# Exploring a minibinder interface with the chaperone CesT

The target was CesT, a type III secretion chaperone from Bordetella genomosp. 1. The sequence used may represent only one domain of the protein.

Target sequence: MGHEAPPVREAVSDRPAWSCVMSLPVPTAFSRMIDQIAAALGQPALPLSDDGICTLVVEDGLVLNLAAEPTGSLLVVFAQLGRIPAAGRLALYGRLLQANGAGAGPCVLGVNRAEDTALISARLPLEGLTMDVFEPWFTRVIEQALAWRTVVAAADAPVARAPAADADAVWLRA

The site combined β-strands, including target T55 to E59, with nearby helices and loops, among them the stretch from L41 to P47 and the N-terminal tail. The binder was a 79-residue miniprotein for which no reliable placement on the target was initially predicted.

Starting binder: SILHVVERDGDEIRIRQYVKSASQLPQARSNLREVAEFVADRVEEEEGGGLDFDIDVENYRDPDTGRLYVEAIIRIRRL

This is the structural model for those sequences.
């Protein structure tokens, strides 16, 4: 008694939402970068929202948004990292601020306007941007976003550990 | 990590994963269902609950490029 693999269907050739960009006036450099990303994914085009935002998701379920900032000079990638629970909020804010202060990566950490969701964003100049520059930068953004999503998720759990060692105390005494 | 294209049109969300050969379809289907379930959970959290979801996963061949892909369709219903 055998079983059959699921069938492969022939998609309809006209898919206006995937191949149409005529209603969205975005900077030329942004459109060009989006076209290059589409080609890397094997698609003729990527859909943009009415606000000119391209939305992607990675295998781990992280949703990433790509847009041009209003001036047209920067590519912005941004994502929500998760809800910030009231318990443990102060400690999480401290970790976010310390990461921003360290300045070690392409990303900036923050919270939404309602202060209940952690955010991550990164910016890259659009002028002259190539896939050779974009791809490794984007990979680092994804890696940091996934790591911080785990940190935010862990802040939702009950805290039962002793205070962390004072590794930063030396710097405060400077 | 594998990038998936996401498109939302009203109460439908579509997520697509291209594969290099038919042998990758079973894993791609399983992966995409998990991703779709995660996306549905995020949508419900953002909307404050009161939603139901129907997720279908189907295999396609793109007639313009000949590429194989899997597509998850999340249909949103309000309770």
């Amino acid at each position: 008694m055998g079983h059959e693999a699921p069938p492969v269907r022939e998609a309809v050739s006209d898919r206006p939402a995937w191949s149409c960009v005529m209603s969205l006036p975005v900077p030329t450099a942004f459109s060009r970068m989006i076209d290059q990303i589409a080609a890397a994914l094997g698609q003729p085009a990527l859909p943009l929202s009415d606000d000119g935002i391209c939305t992607l998701v990675v295998e781990d379920g992280l949703v990433l948004n790509l847009a041009a900032e209003p001036t047209g000079s920067l590519l912005v990638v941004f994502a929500q990292l998760g809800r910030i629970p009231a318990a443990g909020r102060l400690a999480l804010y401290g970790r976010l601020l310390q990461a921003n202060g360290a300045g070690a990566g392409p990303c900036v950490l923050g919270v939404n306007r309602a202060e209940d969701t952690a955010l991550i964003s990164a910016r890259l100049p659009l002028e002259g941007l190539t896939m050779d520059v974009f791809e490794p930068w984007f990979t680092r953004v994804i890696e940091q976003a996934l790591a911080w999503r785990t940190v935010v998720a862990a802040a939702d759990a009950p805290v039962a550990r002793a205070p962390a060692a004072d590794a930063d105390a030396v710097w405060l005494r400077a | 990590s594998i990038l998936h294209v996401v498109e939302r049109d009203g109460d439908e969300i579509r997520i697509r994963q291209y594969v290099k050969s038919a042998s990758q379809l079973p894993q791609a289907r399983s992966n995409l269902r998990e991703v779709a379930e995660f996306v549905a959970d995020r949508v419900e959290e953002e909307e404050g609950g009161g939603l139901d979801f129907d997720i279908d996963v189907e295999n396609y061949r793109d007639p313009d490029t000949g590429r194989l892909y899997v597509e998850a369709i999340i249909r949103i219903r309000r309770l």

All structures and outcomes here were computed, and the verdicts describe predicted interface quality with no experiment behind them. Changes always refer to binder residues, and each mutant was compared with the parent sequence, meaning the best design up to that point.

## Mutant 1: R16W

R16W made no appreciable predicted difference. The new tryptophan, on the binder's second strand, lay against target W18 and P47 and hydrogen-bonded to target Q43. An indole ring suits aromatic and proline surfaces, but these contacts brought no overall advantage, and the change was not kept.

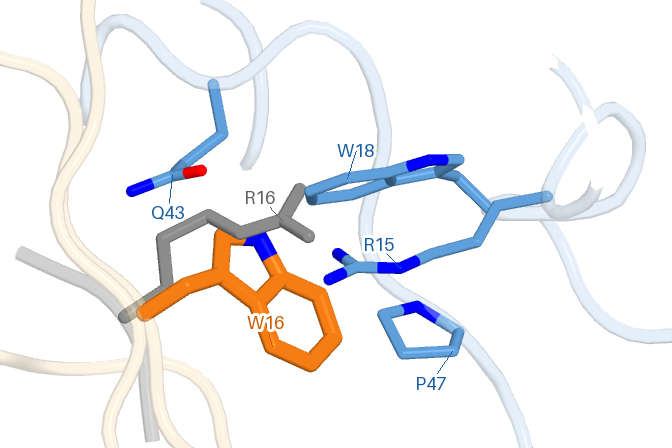
R16W near target R15, W18, Q43 and P47, with the old side chain in gray, the new one in orange and target residues in blue. Throughout, dashed lines are the polar contacts of just the one model drawn; the description keeps to bonds found in a majority of the models.

## Mutant 2: I2T

I2T was neutral in the calculation. A smaller, polar side chain in the N-terminal loop left the binder's placement as uncertain as before, and the parent sequence stayed the same.

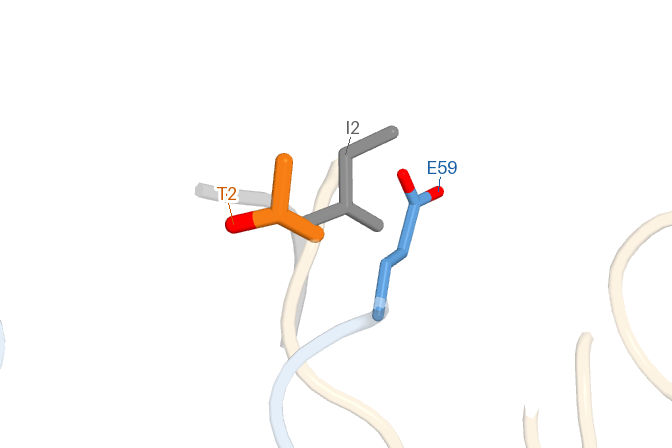
I2T beside target E59.

## Mutant 3: H4N+Y18I+R29H+T65I

H4N+Y18I+R29H+T65I gave a predicted loss. The changes fell in the first two strands, the helix and a loop. Neither design docked convincingly, so no contacts could explain the result.

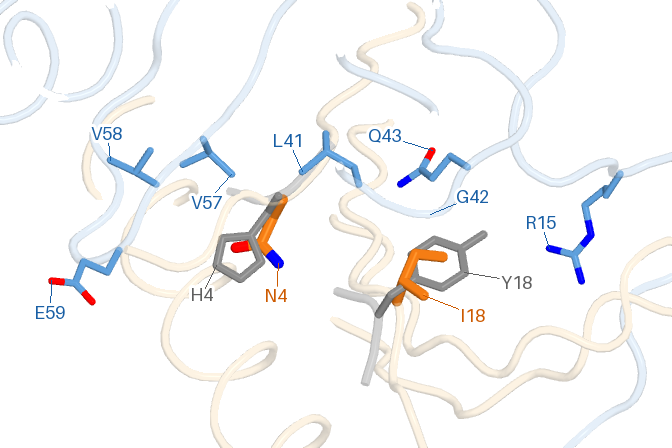
H4N and Y18I with target R15, L41 to Q43 and V57 to E59.

## Mutant 4: L3S+E7L+R61L+D64F

The calculation disfavored L3S+E7L+R61L+D64F. It made the N-terminal loop more polar and replaced charges with hydrophobic groups in the first strand, third strand and a later loop. With the binding mode still unresolved, the cause was unclear.

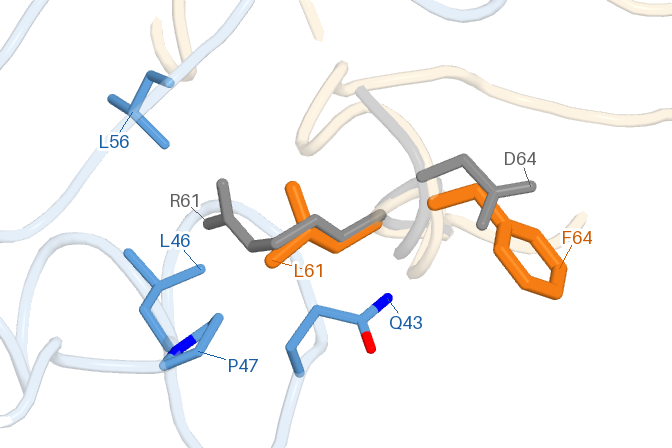
R61L and D64F with target Q43, L46, P47 and L56, the old binder overlaid on the new pose.

## Mutant 5: I2T+H4Y+R16W

I2T+H4Y+R16W produced a large predicted gain and became the parent sequence. The previously unplaced binder now had a defined seat. Its T2 and Y4 formed backbone hydrogen bonds with target E59 and V57, respectively, as neighboring strands do in a sheet. The tyrosine also rested on both of those residues, while binder W16 met target P47.

I2T and R16W had each been neutral alone, which points to H4Y or to cooperation among the changes. The larger ring may have steadied the strand pairing, but H4Y was never tested by itself.

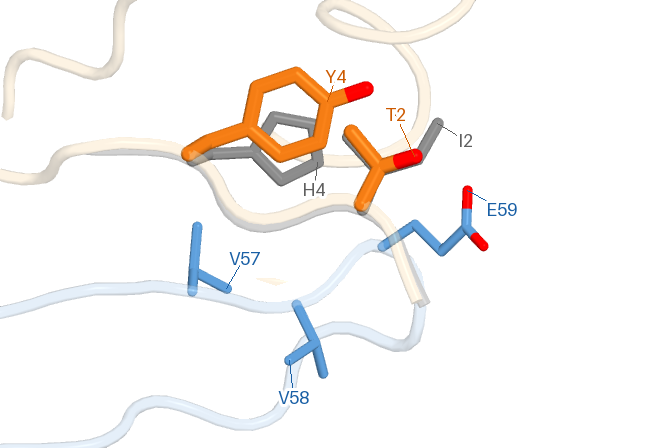
H4Y and I2T alongside target V57, V58 and E59.

## Mutant 6: L3Y+Y18T+R42H

L3Y+Y18T+R42H was strongly disfavored by the calculation. Binder L3 had touched target L41 and V58, and tyrosine reached further, to F138 and I142. On the second strand, binder Y18 had covered target Q43 and P44, whereas threonine only grazed that loop. In the helix, R42H removed a positive charge near target R149 and added contact with target V63.

A backbone bond between binder N59 and target R9 also disappeared. A hydroxyl in a greasy pocket or the missing ring at position 18 could have outweighed the new contacts.

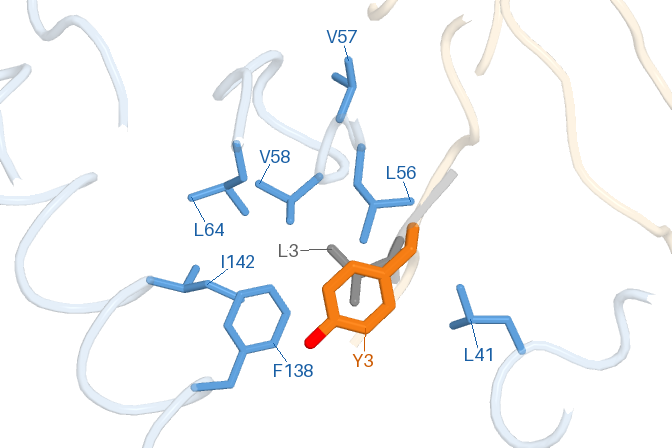
L3Y among target L41, L56, V58, L64, F138 and I142.

## Mutant 7: V6M

V6M alone brought a large predicted gain and was carried forward. Both residues at this first-strand position made a backbone hydrogen bond with target T55 and touched T55 and V57. Methionine exchanged valine's contact with target L56 for one with V63.

Its longer, flexible side chain probably fitted this hydrophobic surface better than short, branched valine. The gain came even though binder N59 lost its backbone bond to target R9.

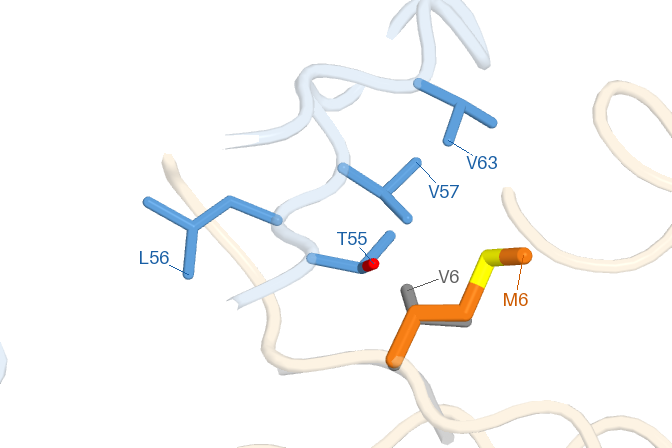
V6M with target T55, L56, V57 and V63.

## Mutant 8: R14V+Q17T+E46Y+Y69E

A large predicted loss followed R14V+Q17T+E46Y+Y69E. In the helix, tyrosine retained the glutamate's contact with target Q80 and added G82. Binder strand positions 14 and 69 had no consistent target contact before or after, and position 17 only brushed target Q43. The contacts did not explain the loss, which might have involved the binder's own fold.

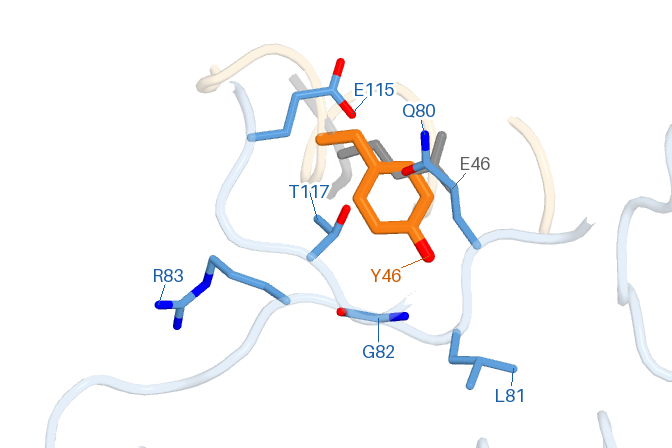
E46Y near target Q80 to R83, E115 and T117.

## Mutant 9: L3N+W16R+E45A

L3N+W16R+E45A was heavily disfavored by the calculation, and the binder shifted to a different pose. Its position 3 left target L41 and V58 and merely skimmed P47 and S49. Arginine at position 16 kept none of the tryptophan's contacts with target Q43 and P47, and alanine in the helix gave up target R83. Removing two hydrophobic anchors together plausibly unseated the binder.

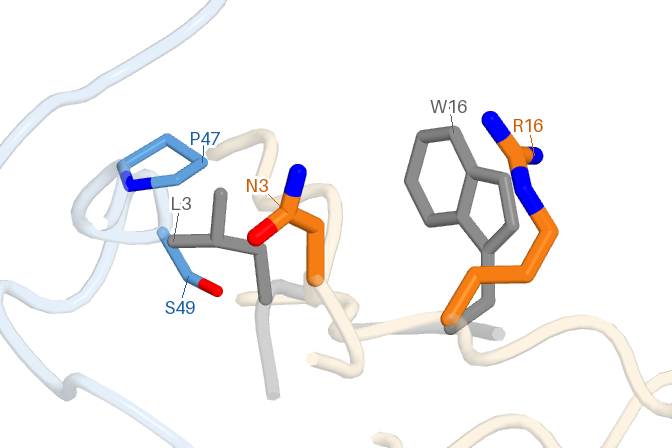
L3N and W16R with target P47 and S49, the old binder overlaid on the new pose.

## Mutant 10: L3I+E45D+E46L+Y60I

The calculation favored L3I+E45D+E46L+Y60I, and all four changes entered the parent sequence. Binder I3 kept target L41 and V58 and added L56. In the helix, L46 extended from target Q80 to G82 and T117, while the shorter D45 largely withdrew from target R83. On the third strand, I60 settled against target R9 and A11, where tyrosine had only brushed E10 and A11.

Closer nonpolar packing at several places may have offset the loss of binder T2's hydrogen bonds to target E59, which now bonded to binder S1. No single change could be credited.

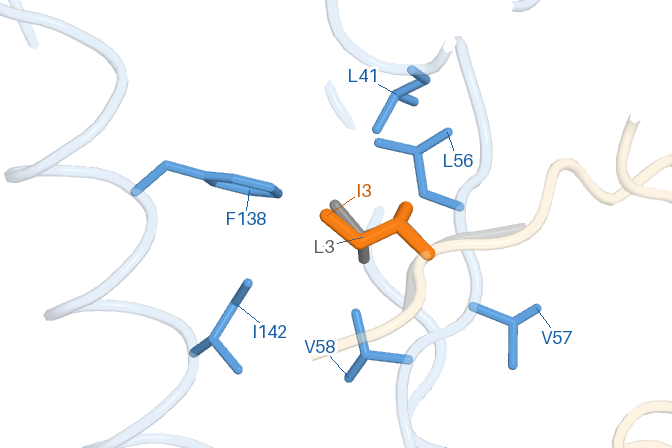
L3I among target L41, L56, V57, V58, F138 and I142.

## Mutant 11: I3F+D45M+L68F

I3F+D45M+L68F left the prediction essentially level and was not adopted. Binder F3 kept the isoleucine's partners and reached target F138 and I142. On the fourth strand, F68 made fuller contact with target V8, while position 45 stayed at the fringe of target R83. The pocket apparently had room for a ring, but extra contacts did not add up to a better design.

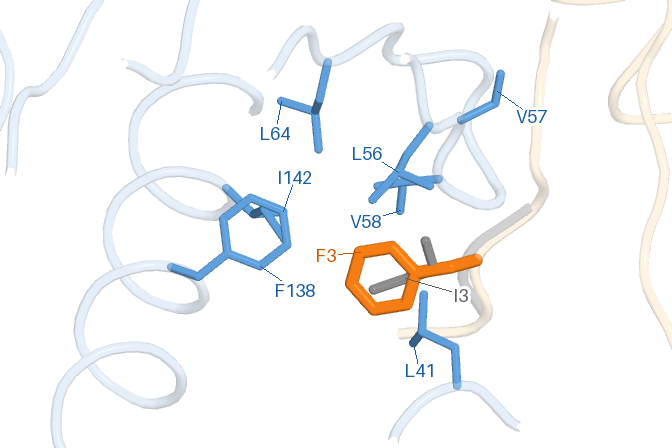
I3F among target L41, L56, V58, L64, F138 and I142.

## Mutant 12: T2I+W16R+D45E+N59P

T2I+W16R+D45E+N59P led to a predicted loss. Binder R16 still touched target W18 but lost the tryptophan's contact with P47. Positions 2 and 45 remained peripheral, and proline in the third strand preserved the asparagine's contacts with target P6, V8 and R9.

Binder S1 and V39 also let go of target E59 and G61, respectively. Those losses, the missing indole or strain from a proline within a strand could each have contributed.

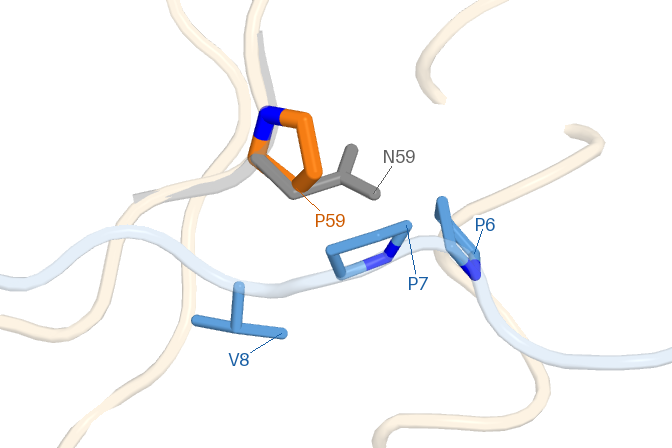
N59P beside target P6, P7 and V8.

## Mutant 13: W16R+Y18M+P63V+D64M

The calculation strongly disfavored W16R+Y18M+P63V+D64M. Binder position 16 traded packing on target W18 and P47 for a positive charge close to target R15, and binder V5 lost target L46.

Other contacts grew. Binder M18 touched target Q43 as well as P44, loop residue V63 gained a backbone bond with target A11, and its neighbor M64 grazed target V12. These additions may have been too little to compensate for charge repulsion and the removal of both rings.

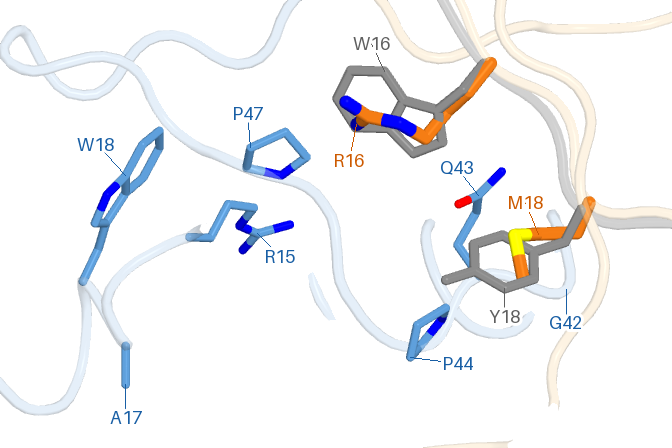
Y18M and W16R with target R15, W18, Q43, P44 and P47.

## Mutant 14: M6V+L46E+I60Y

M6V+L46E+I60Y restored three starting residues and gave a large predicted loss. Binder position 6 fell back from target V63 to L56. Glutamate at position 46 replaced packing on target Q80, G82 and T117 with a backbone hydrogen bond to R83, and binder Y60 kept target A11 but lost R9. The result agreed with the earlier benefit of V6M, although the other reversals may also have mattered.

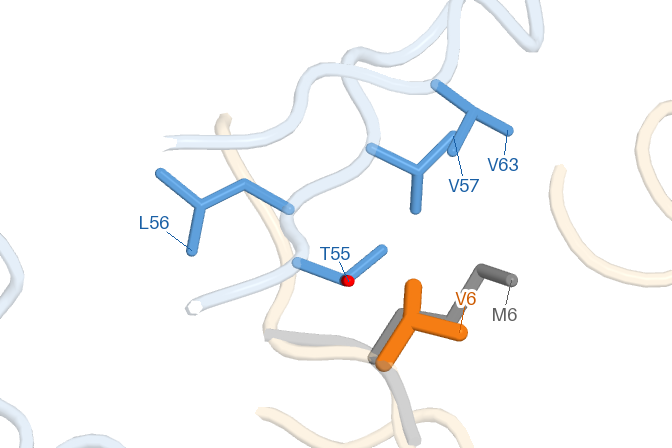
M6V with target T55, L56, V57 and V63.

## Mutant 15: S1G+D45E+I60M

S1G+D45E+I60M was predicted to be on a par with the parent sequence, which was retained. Glycine dropped the hydrogen bond to target E59, binder E45 only skimmed target R83, and methionine covered target R9 and A11 as isoleucine had. The serine's hydrogen bond therefore looked dispensable.

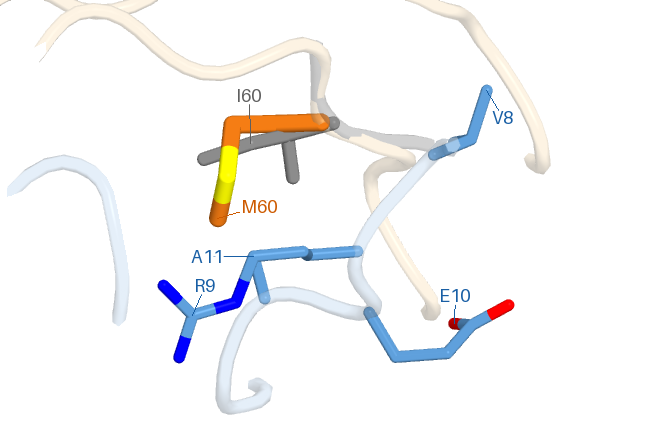
I60M alongside target V8, R9, E10 and A11.

## Mutant 16: V39W+L46K+E58V+P63T

V39W+L46K+E58V+P63T caused a large predicted loss, leaving no trustworthy binding mode. In the parent sequence, helix residue V39 had fitted against target V57 and G61, and binder L46 against target Q80, G82 and T117. Binder E58 had formed a salt bridge with target R9, and binder P63 had rested on target A11. Added bulk, a new charge or the deleted salt bridge might each have been disruptive.

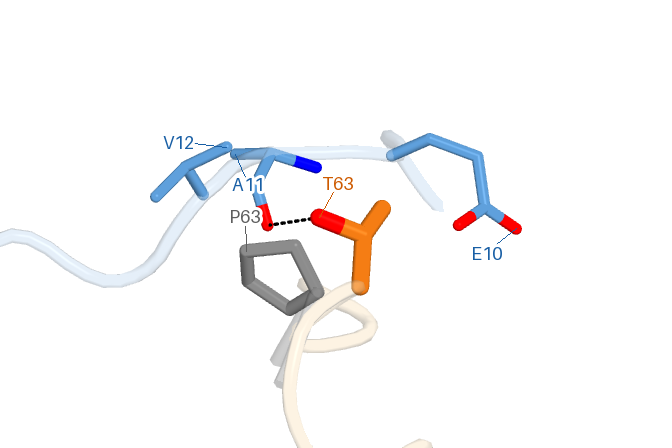
P63T near target E10, A11 and V12.

## The best design

Mutant 10 was the best overall, with a confidently modelled interface and a large predicted gain over the start. It carried I2T+L3I+H4Y+V6M+R16W+E45D+E46L+Y60I.

Final binder: STIYVMERDGDEIRIWQYVKSASQLPQARSNLREVAEFVADRVEDLEGGGLDFDIDVENIRDPDTGRLYVEAIIRIRRL

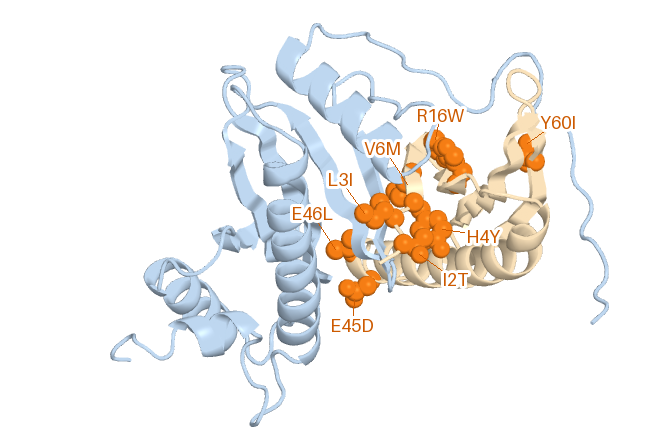
The whole complex, with the target in pale blue, the binder in pale orange and side chains that differ from the start as orange spheres.

## What CesT wants from a binder

The predictions favored a binder strand paired with target T55 and V57 through the backbone of binder positions 6 and 4. Methionine at 6, reaching target V63, had the clearest support, since it was the only gain isolated to one change. Tyrosine at 4 covered target V57, and position 3 suited a nonpolar side chain (leucine, isoleucine or phenylalanine) facing target L41 and V58.

Around that strand, the evidence came mostly from combined changes. Favored designs placed aromatic binder W16 and Y18 over target P47 and P44, and aliphatic binder V39 and L46 against target G61 and Q80, respectively. The binder's third strand held the target's tail through backbone bonds from N59 and R61, salt bridges from E58 and R61, and isoleucine or methionine at 60. Binder positions 1 and 45 appeared tolerant.

The predictions argued against polar side chains at binder position 3, valine at 6, replacing the rings at 16 and 18, and a charge at 46 in place of leucine. Tryptophan at 39 and tyrosine at 46 were also suspect, though each appeared only alongside other changes. Simply touching more of CesT was no guarantee of a predicted gain.